Interviewer: The target is a bacterial acylphosphatase: MKKRVHVFYSGRVQGVGFRMMAEETAHTLGVVGWVKNLRDRRVELVAEGEDGTLREFLDALHAGAMKNFIQQVEVSWSNASDTFNEFEIRYS
The starting nanobody, numbered sequentially along its chain, is: EVQLVESGGGLVQAGGSLRLSCVASGITISTLLMAWYRQPPGNERDWVATIGLRRTEYADSVKGRFTVSRDNAKNTLYLQMNSLEPEDTATYYCWDINNDIWGQGTLVTVSS

This is the structural model for those sequences.
């Protein structure tokens, strides 16, 4: 069953290439959704996929090369909306 | 052993251009997520640009002036810097994000 994860990242997460890392990781794992910078300096991410795949996706982001830029992570899980066809970087 | 070596830095007048190279050994860069960072004197390392398989992204301060590319045959990442300003003075580093490996850096000094 497909799940949805909604994530907020705090720390030195903007202007460090974090969104591109998320995009590349999502394409590698077959995860769909989006990532964007927020005006309050956080990064917001929504991802959908199989439960195990989403856990692998989050593990890769959180344990990866940019782990020292991340200070706080807020994660919420729900059922997938099945409205995404790709993973994209949003600018608004 | 994986190694990244930057070169091409130097002294240039404002408005000038330089091309930096980052030669990789021990790894093939064609499919990697790679970045350029810079460290101005007395400051933290700042992101400049990231190149991946699908896209290249630039910091706002360098958009339109800097271009990242790679030459897979030479296993080399490039940073073409045009319209240089004194604020671009920094040590420039390449970073292999996938393997978390940094080069040792090359100094760029832009004089007014």
């Amino acid at each position: 069953m497909k799940k949805r994860v909604h994530v907020f990242y705090s720390g030195r997460v903007q202007g460090v290439g974090f969104r591109m890392m998320a995009e590349e990781t999502a394409h590698t794992l077959g995860v769909v959704g989006w990532v964007k910078n927020l005006r309050d300096r956080r990064v917001e991410l929504v991802a959908e996929g199989e439960d195990g795949t989403l856990r692998e996706f989050l593990d890769a982001l959180h344990a990866g090369a940019m782990k020292n830029f991340i200070q706080q992570v807020e994660v919420s899980w729900s059922n997938a909306s099945d409205t995404f066809n790709e993973f994209e970087i949003r600018y608004s | 052993e994986v190694q990244l070596v930057e070169s091409g830095g130097g002294l240039v007048q404002a408005g000038g251009s330089l091309r930096l190279s980052c030669v990789a050994s021990g790894i093939t860069i064609s499919t990697l997520l790679m970045a350029w960072y810079r460290q101005p004197p007395g400051n933290e390392r700042d992101w400049v640009a990231t190149i991946g398989l699908r896209r290249t992204e630039y910091a706002d301060s360098v958009k339109g002036r800097f271009t990242v590319s790679r030459d897979n045959a030479k296993n080399t990442l490039y940073l073409q810097m045009n319209s240089l300003e004194p604020e671009d003075t920094a040590t420039y580093y390449c970073w292999d994000i996938n393997n978390d490996i940094w080069g040792q850096g090359t100094l760029v000094t832009v004089s007014s």
Where do they meet?

Designer: The nanobody's CDR1 and CDR2 face the target helix carrying Met20, Glu23, Glu24 and His27. Its framework meets the target's Arg12 to Val16 loop, and CDR3 lies by Ala65 and Met66. All structures and binding effects here are computed, not measured.

Interviewer: What happens with Leu33→Phe in CDR1, plus Ile51→Leu and Leu53→Tyr in CDR2?

Designer: This candidate is computed to be unfavorable against the starting baseline. Leu33 rests against the target's Met20, Met21 and Glu24, where a ring may crowd the helix. With no reliable pose, that remains a guess.

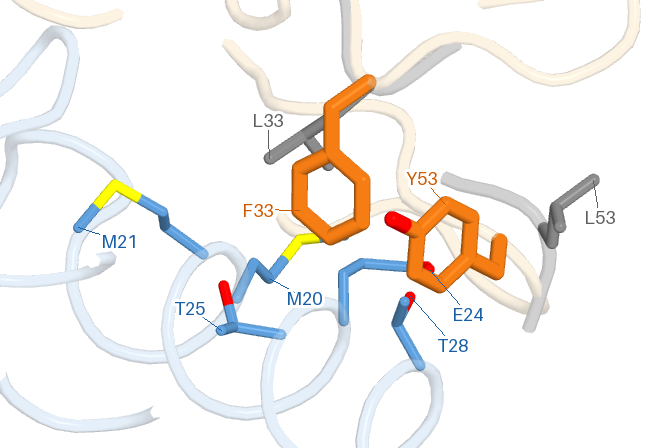
Leu33→Phe and Leu53→Tyr are overlaid on the earlier pose near Met20, Met21 and Glu24, with old side chains gray, new ones orange and target residues blue. Only one of the repeated predictions is pictured each time, with dashes for its possible hydrogen bonds; some don't hold up in repeat predictions, and the text doesn't count them.

Interviewer: And Thr50→Phe, Arg54→Ser and Arg55→Val, all in CDR2?

Designer: They come out strongly unfavorable, with no convincing placement. Both arginines form salt bridges to the target's Glu23, which neutral replacements cannot do, and phenylalanine adds bulk where Thr50 meets Met20.

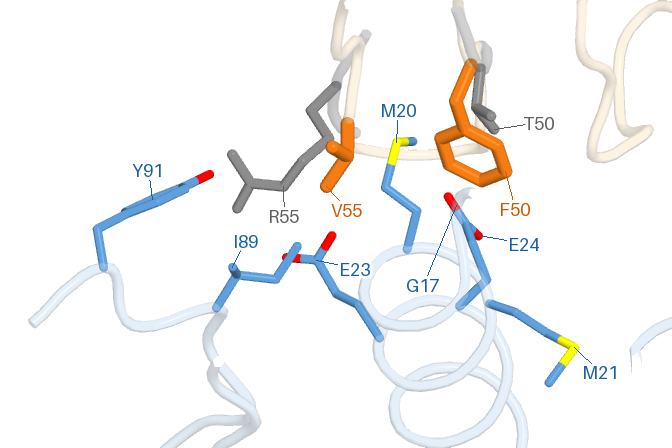
Arg55→Val and Thr50→Phe are overlaid on the earlier pose near Met20 and Glu23.

Interviewer: How about Arg54→Tyr, with Ile97→Trp and Asp100→Met in CDR3?

Designer: The prediction is unfavorable, and the pose uncertain. Ile97 and Asp100 sit against the target's Met66 and Ala65, so larger groups might not fit.

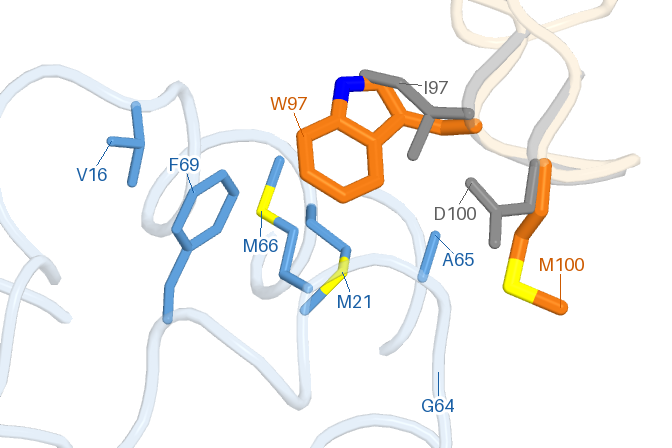
Ile97→Trp and Asp100→Met are overlaid on the earlier pose near Ala65 and Met66.

Interviewer: What about Ile51→Leu, Arg55→Gln and Glu57→Ser?

Designer: That set is computed to be very unfavorable. No dependable pose emerges, but it removes the side chains that pair with the target's Glu23 and hydrogen-bond to its Tyr91. Both also cover Met20.

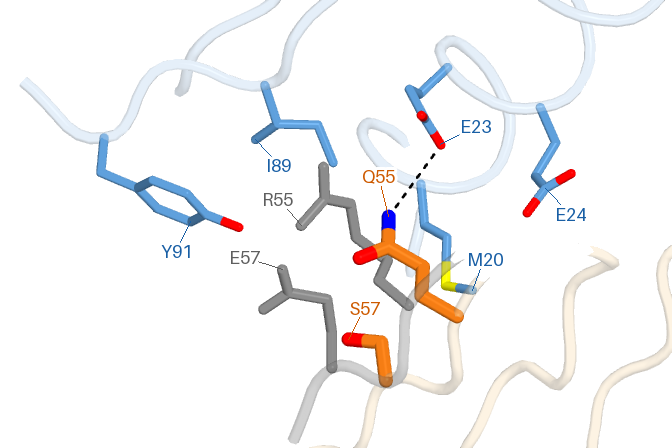
Arg55→Gln and Glu57→Ser are shown near Met20, Glu23 and Tyr91.

Interviewer: And Arg54→Tyr alone?

Designer: It is computed to be neutral, so the baseline stays. Tyrosine gives up the Glu23 salt bridge but lies along the target's Glu23, Glu24 and His27, still hydrogen-bonding to the histidine. Charge seems dispensable here, which casts suspicion on the CDR3 mutations that accompanied it earlier.

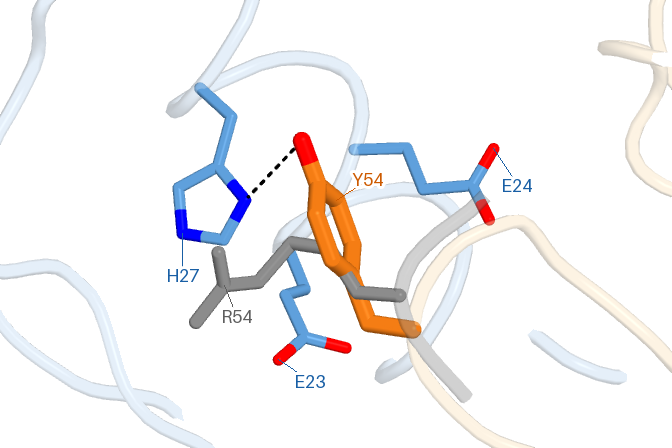
Arg54→Tyr is shown with Glu23, Glu24 and His27.

Interviewer: What do Arg54→Lys, Arg55→Ser and Glu57→Ser do?

Designer: Their computed effect is strongly unfavorable, leaving the binder without a clear position. Lysine preserves charge, but the serines probably cannot replace the long side chains reaching the target's Met20, Glu23 and Tyr91.

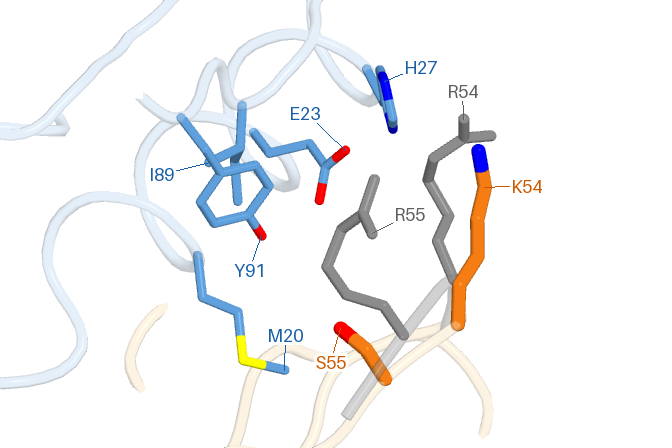
Arg54→Lys and Arg55→Ser are shown near Met20, Glu23 and His27.

Interviewer: How do Leu33→Pro, Leu53→Arg and, in CDR3, Asn98→Thr fare?

Designer: They are computed to be strongly favorable and become the baseline. Arg53 keeps the backbone hydrogen bond to the target's Glu24 and adds a salt bridge to it. The smaller Pro33 retains only its Glu24 contact, while Thr98 grazes Thr28. Framework Asp46 also gains a salt bridge to the target's Arg12. Better charge pairing may contribute, but no mutation can be credited individually.

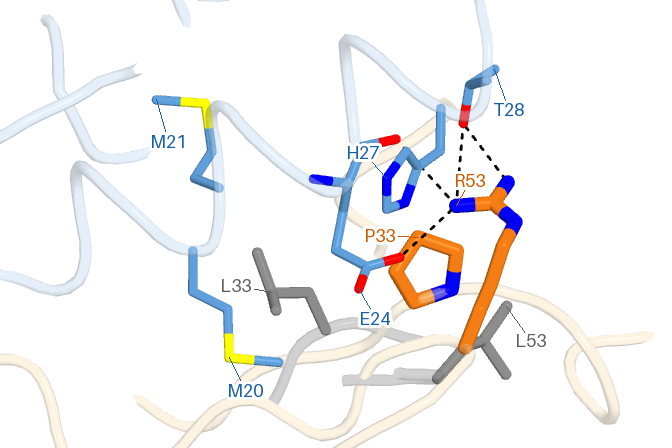
Leu53→Arg and Leu33→Pro are shown near Met20, Glu24 and His27.

Interviewer: What about Glu57→Asp?

Designer: The prediction is essentially unchanged, and Glu57 stays. The shorter acid only brushes the target's Met20, so close packing there appears optional.

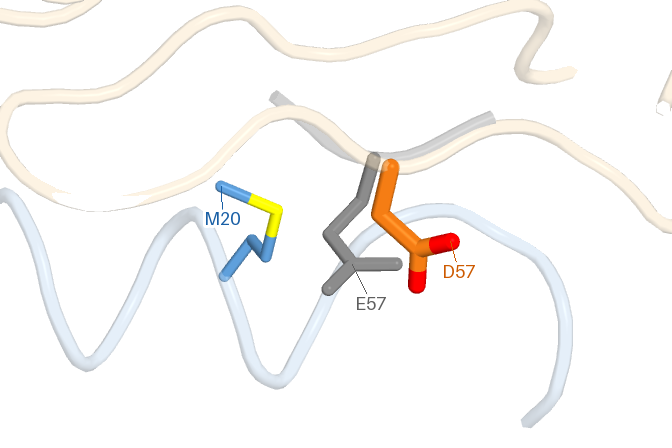
Glu57→Asp is shown beside Met20.

Interviewer: And Thr50→Ser, Arg53→His and Glu57→Leu?

Designer: This candidate is computed to be highly unfavorable, with no trustworthy pose. Histidine, mostly uncharged, is unlikely to keep the salt bridge to the target's Glu24, and the other mutations alter the surface against Met20.

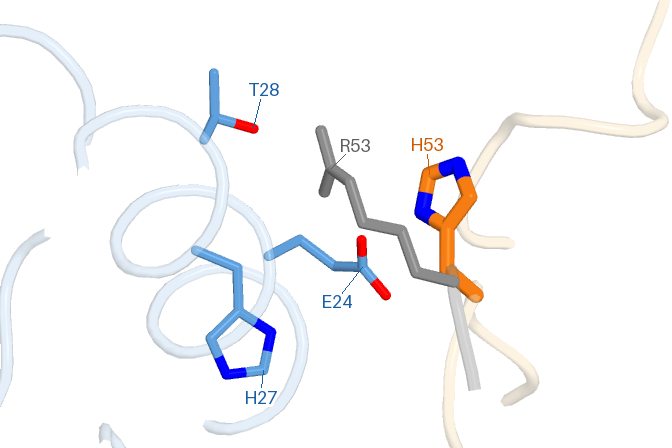
Arg53→His is shown near Glu24, His27 and Thr28.

Interviewer: What does Arg55→Lys do by itself?

Designer: It is computed to be strongly unfavorable, and the pose becomes unreliable. Arg55 lies over the target's Met20 while pairing with Glu23. Since lysine is also positive, arginine's reach and flat, hydrogen-bonding guanidinium group probably matter.

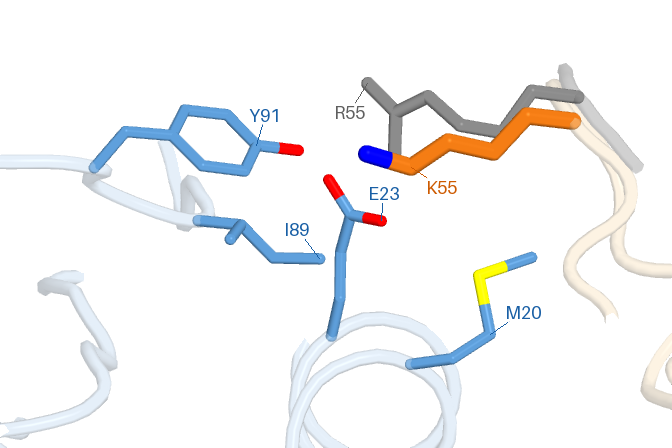
Arg55→Lys is shown near Met20 and Glu23.

Interviewer: How about Ser30→Asp in CDR1, with Arg55→Tyr and Thr56→Ile in CDR2?

Designer: The computed result is very unfavorable. Tyr55 reaches the target's Ile89 and Tyr91 but cannot form the Glu23 salt bridge. Asp30 makes no lasting contact, and Ile56 only skims Met20. The binder shifts, breaking the framework links from Tyr37 to the target's Val16 and from Glu44 to its Arg12.

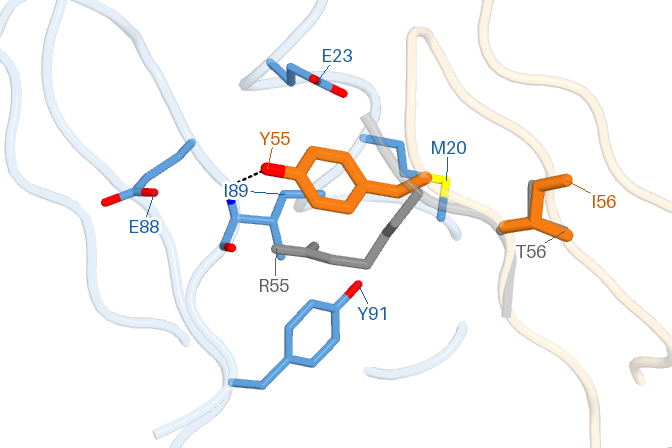
Arg55→Tyr and Thr56→Ile are shown near Glu23, Ile89 and Tyr91, with the old binder overlaid on the new pose.

Interviewer: And Thr56→Asp?

Designer: That is computed to be strongly unfavorable. Only a faint touch on the target's Met20 disappears, so the contacts don't explain it. Extra negative charge might disturb the loop or the neighboring Arg55.

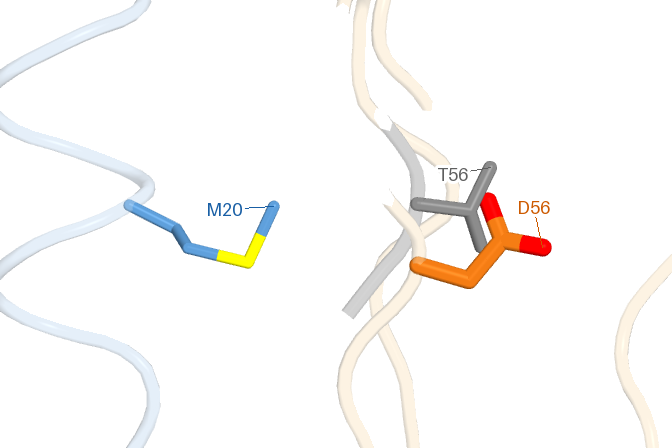
Thr56→Asp is shown near Met20.

Interviewer: What happens with Arg54→Gly, plus Trp95→Glu and Asp100→Ser in CDR3?

Designer: Together they come out highly unfavorable. Trp95 rests on the target's Met21, Gly64 and Ala65, whereas glutamate hardly reaches that patch and brings charge to a nonpolar surface. Positions 54 and 100 have only light contacts to lose, but Tyr37's hydrogen bond to the target's Val16 also goes.

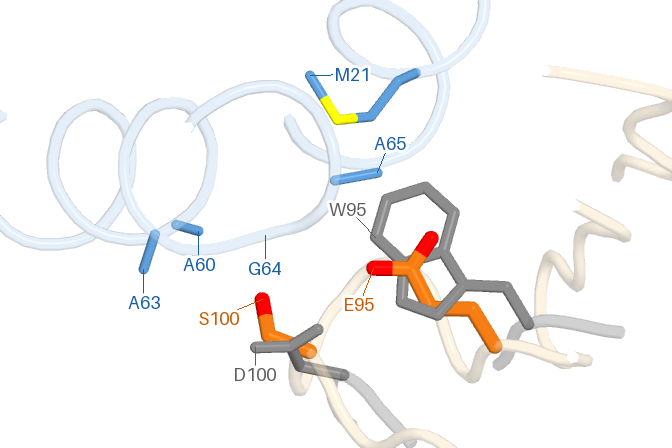
Trp95→Glu and Asp100→Ser are shown near Met21, Gly64 and Ala65.

Interviewer: And Arg54→Asn, Arg55→Ile and Ile97→Met?

Designer: The computed effect is strongly unfavorable. Met97 gains packing against the target's Gly17, Met21 and Met66, and Asn54 stays peripheral. Ile55 keeps Met20 but loses the Glu23 salt bridge, and the binder moves, again breaking the Tyr37 and Glu44 links. The new hydrophobic contacts apparently don't compensate.

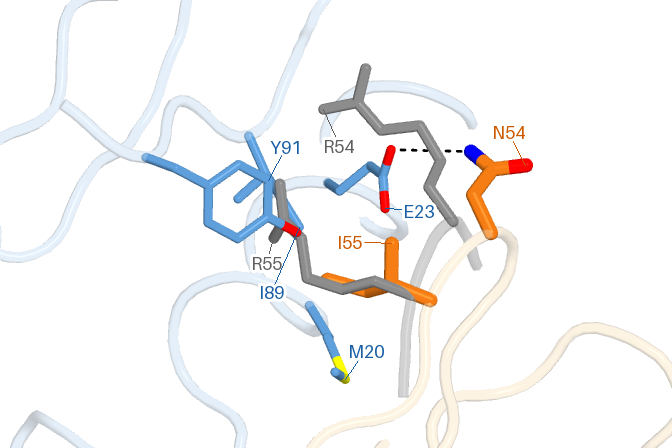
Arg55→Ile and Arg54→Asn are shown near Met20, Glu23 and Tyr91, with the old binder overlaid on the new pose.

Interviewer: What about Asp100→Arg?

Designer: It is computed to be favorable and joins the baseline. Aspartate only grazes the target's Ala63 and Gly64, while arginine extends to Ala60, and the binder's Ile97 settles against Met21. No salt bridge appears, so added reach or removal of the acid may be responsible.

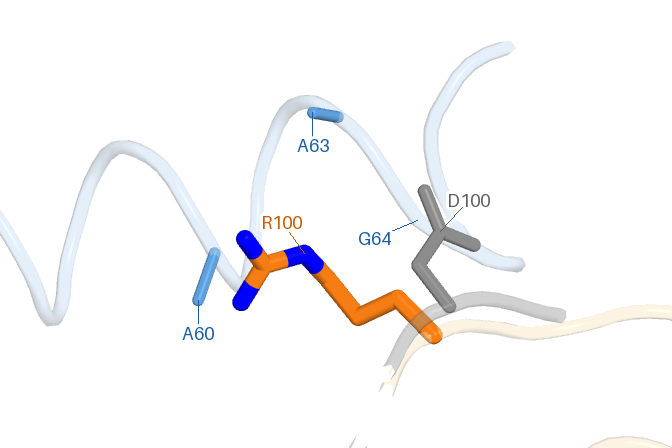
Asp100→Arg is shown with Ala60, Ala63 and Gly64.

Interviewer: How do Thr50→Ile, Glu57→Met and Trp95→Leu compare?

Designer: They are computed to be unfavorable. Ile50 and Met57 both keep contact with the target's Met20, and Ile50 adds Gly17, while Leu95 loses tryptophan's close fit to Gly64 and Ala65. The cost could lie there or in losing polar groups from CDR2.

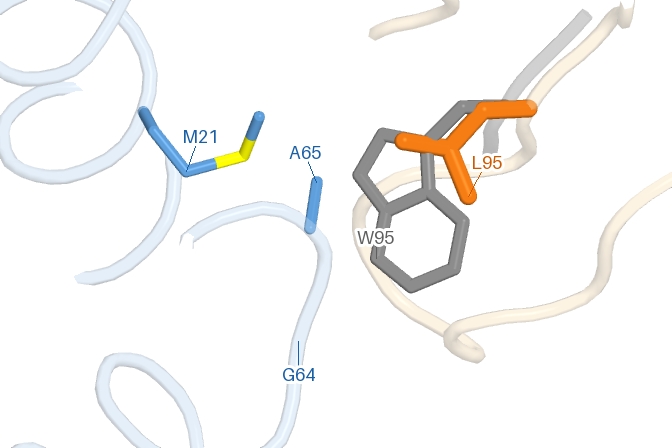
Trp95→Leu is shown near Met21, Gly64 and Ala65.

Interviewer: And Arg53→Tyr, Trp95→Leu and Arg100→Gln?

Designer: This candidate is computed to be favorable and replaces the baseline. Tyr53 gives up the salt bridge to the target's Glu24 but keeps the backbone hydrogen bond, and lies against Glu23 and His27. Gln100 trades Ala60 for Gly64 and hydrogen-bonds to Ala65's backbone, perhaps offsetting Leu95's light contact. Tyr53 and Leu95 each appear in an earlier unfavorable candidate, so context seems to matter.

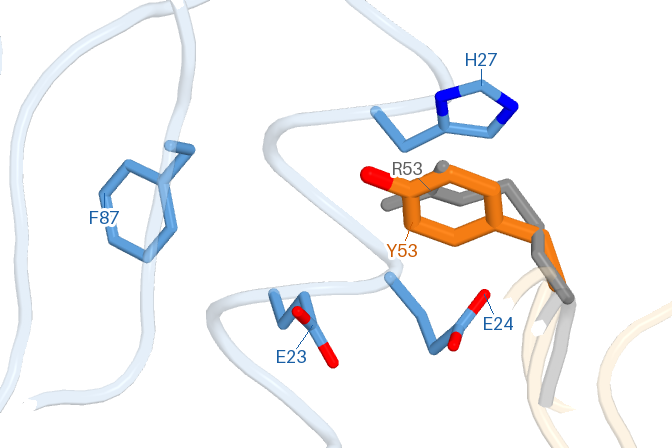
Arg53→Tyr is shown with Glu23, Glu24 and His27.

Interviewer: Which design is best overall?

Designer: That one, computed to be far more favorable than the start, with a confidently predicted interface. It carries Leu33→Pro, Leu53→Tyr, Trp95→Leu, Asn98→Thr and Asp100→Gln: EVQLVESGGGLVQAGGSLRLSCVASGITISTLPMAWYRQPPGNERDWVATIGYRRTEYADSVKGRFTVSRDNAKNTLYLQMNSLEPEDTATYYCLDITNQIWGQGTLVTVSS

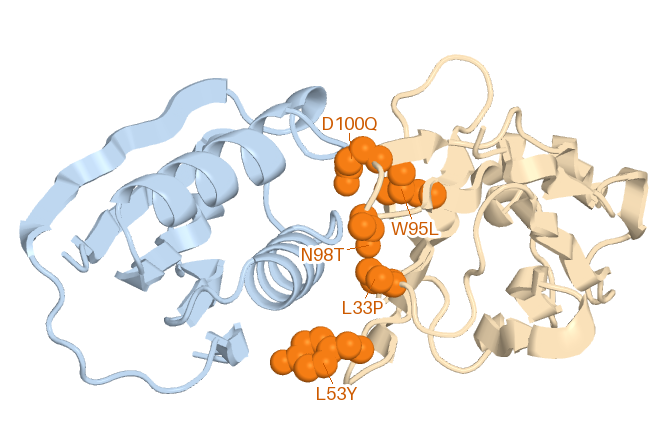
The final complex shows the target in pale blue and the binder in pale orange, with side chains that differ from the start as orange spheres.

Interviewer: What does this target want from a binder?

Designer: The predictions favor Arg55 spanning the target's Met20 and Glu23, flanked by Thr50 and an acid at 57. They favor keeping framework Glu44, Arg45 and Asp46 around the target's Arg12, and Tyr37 and Trp47 at its Val16. Within the combinations tried, compact proline suits 33, and arginine or tyrosine suits 53 beside the target's Glu24 and His27. Position 54 accepts either of those too. Near the target's Met21, Gly64 and Ala65, the predictions favor nonpolar side chains at 95 and 97 and a long polar one at 100. They disfavor replacing Arg55, even with lysine, putting aspartate at 56, and combinations that gain hydrophobic contacts while dislodging the framework.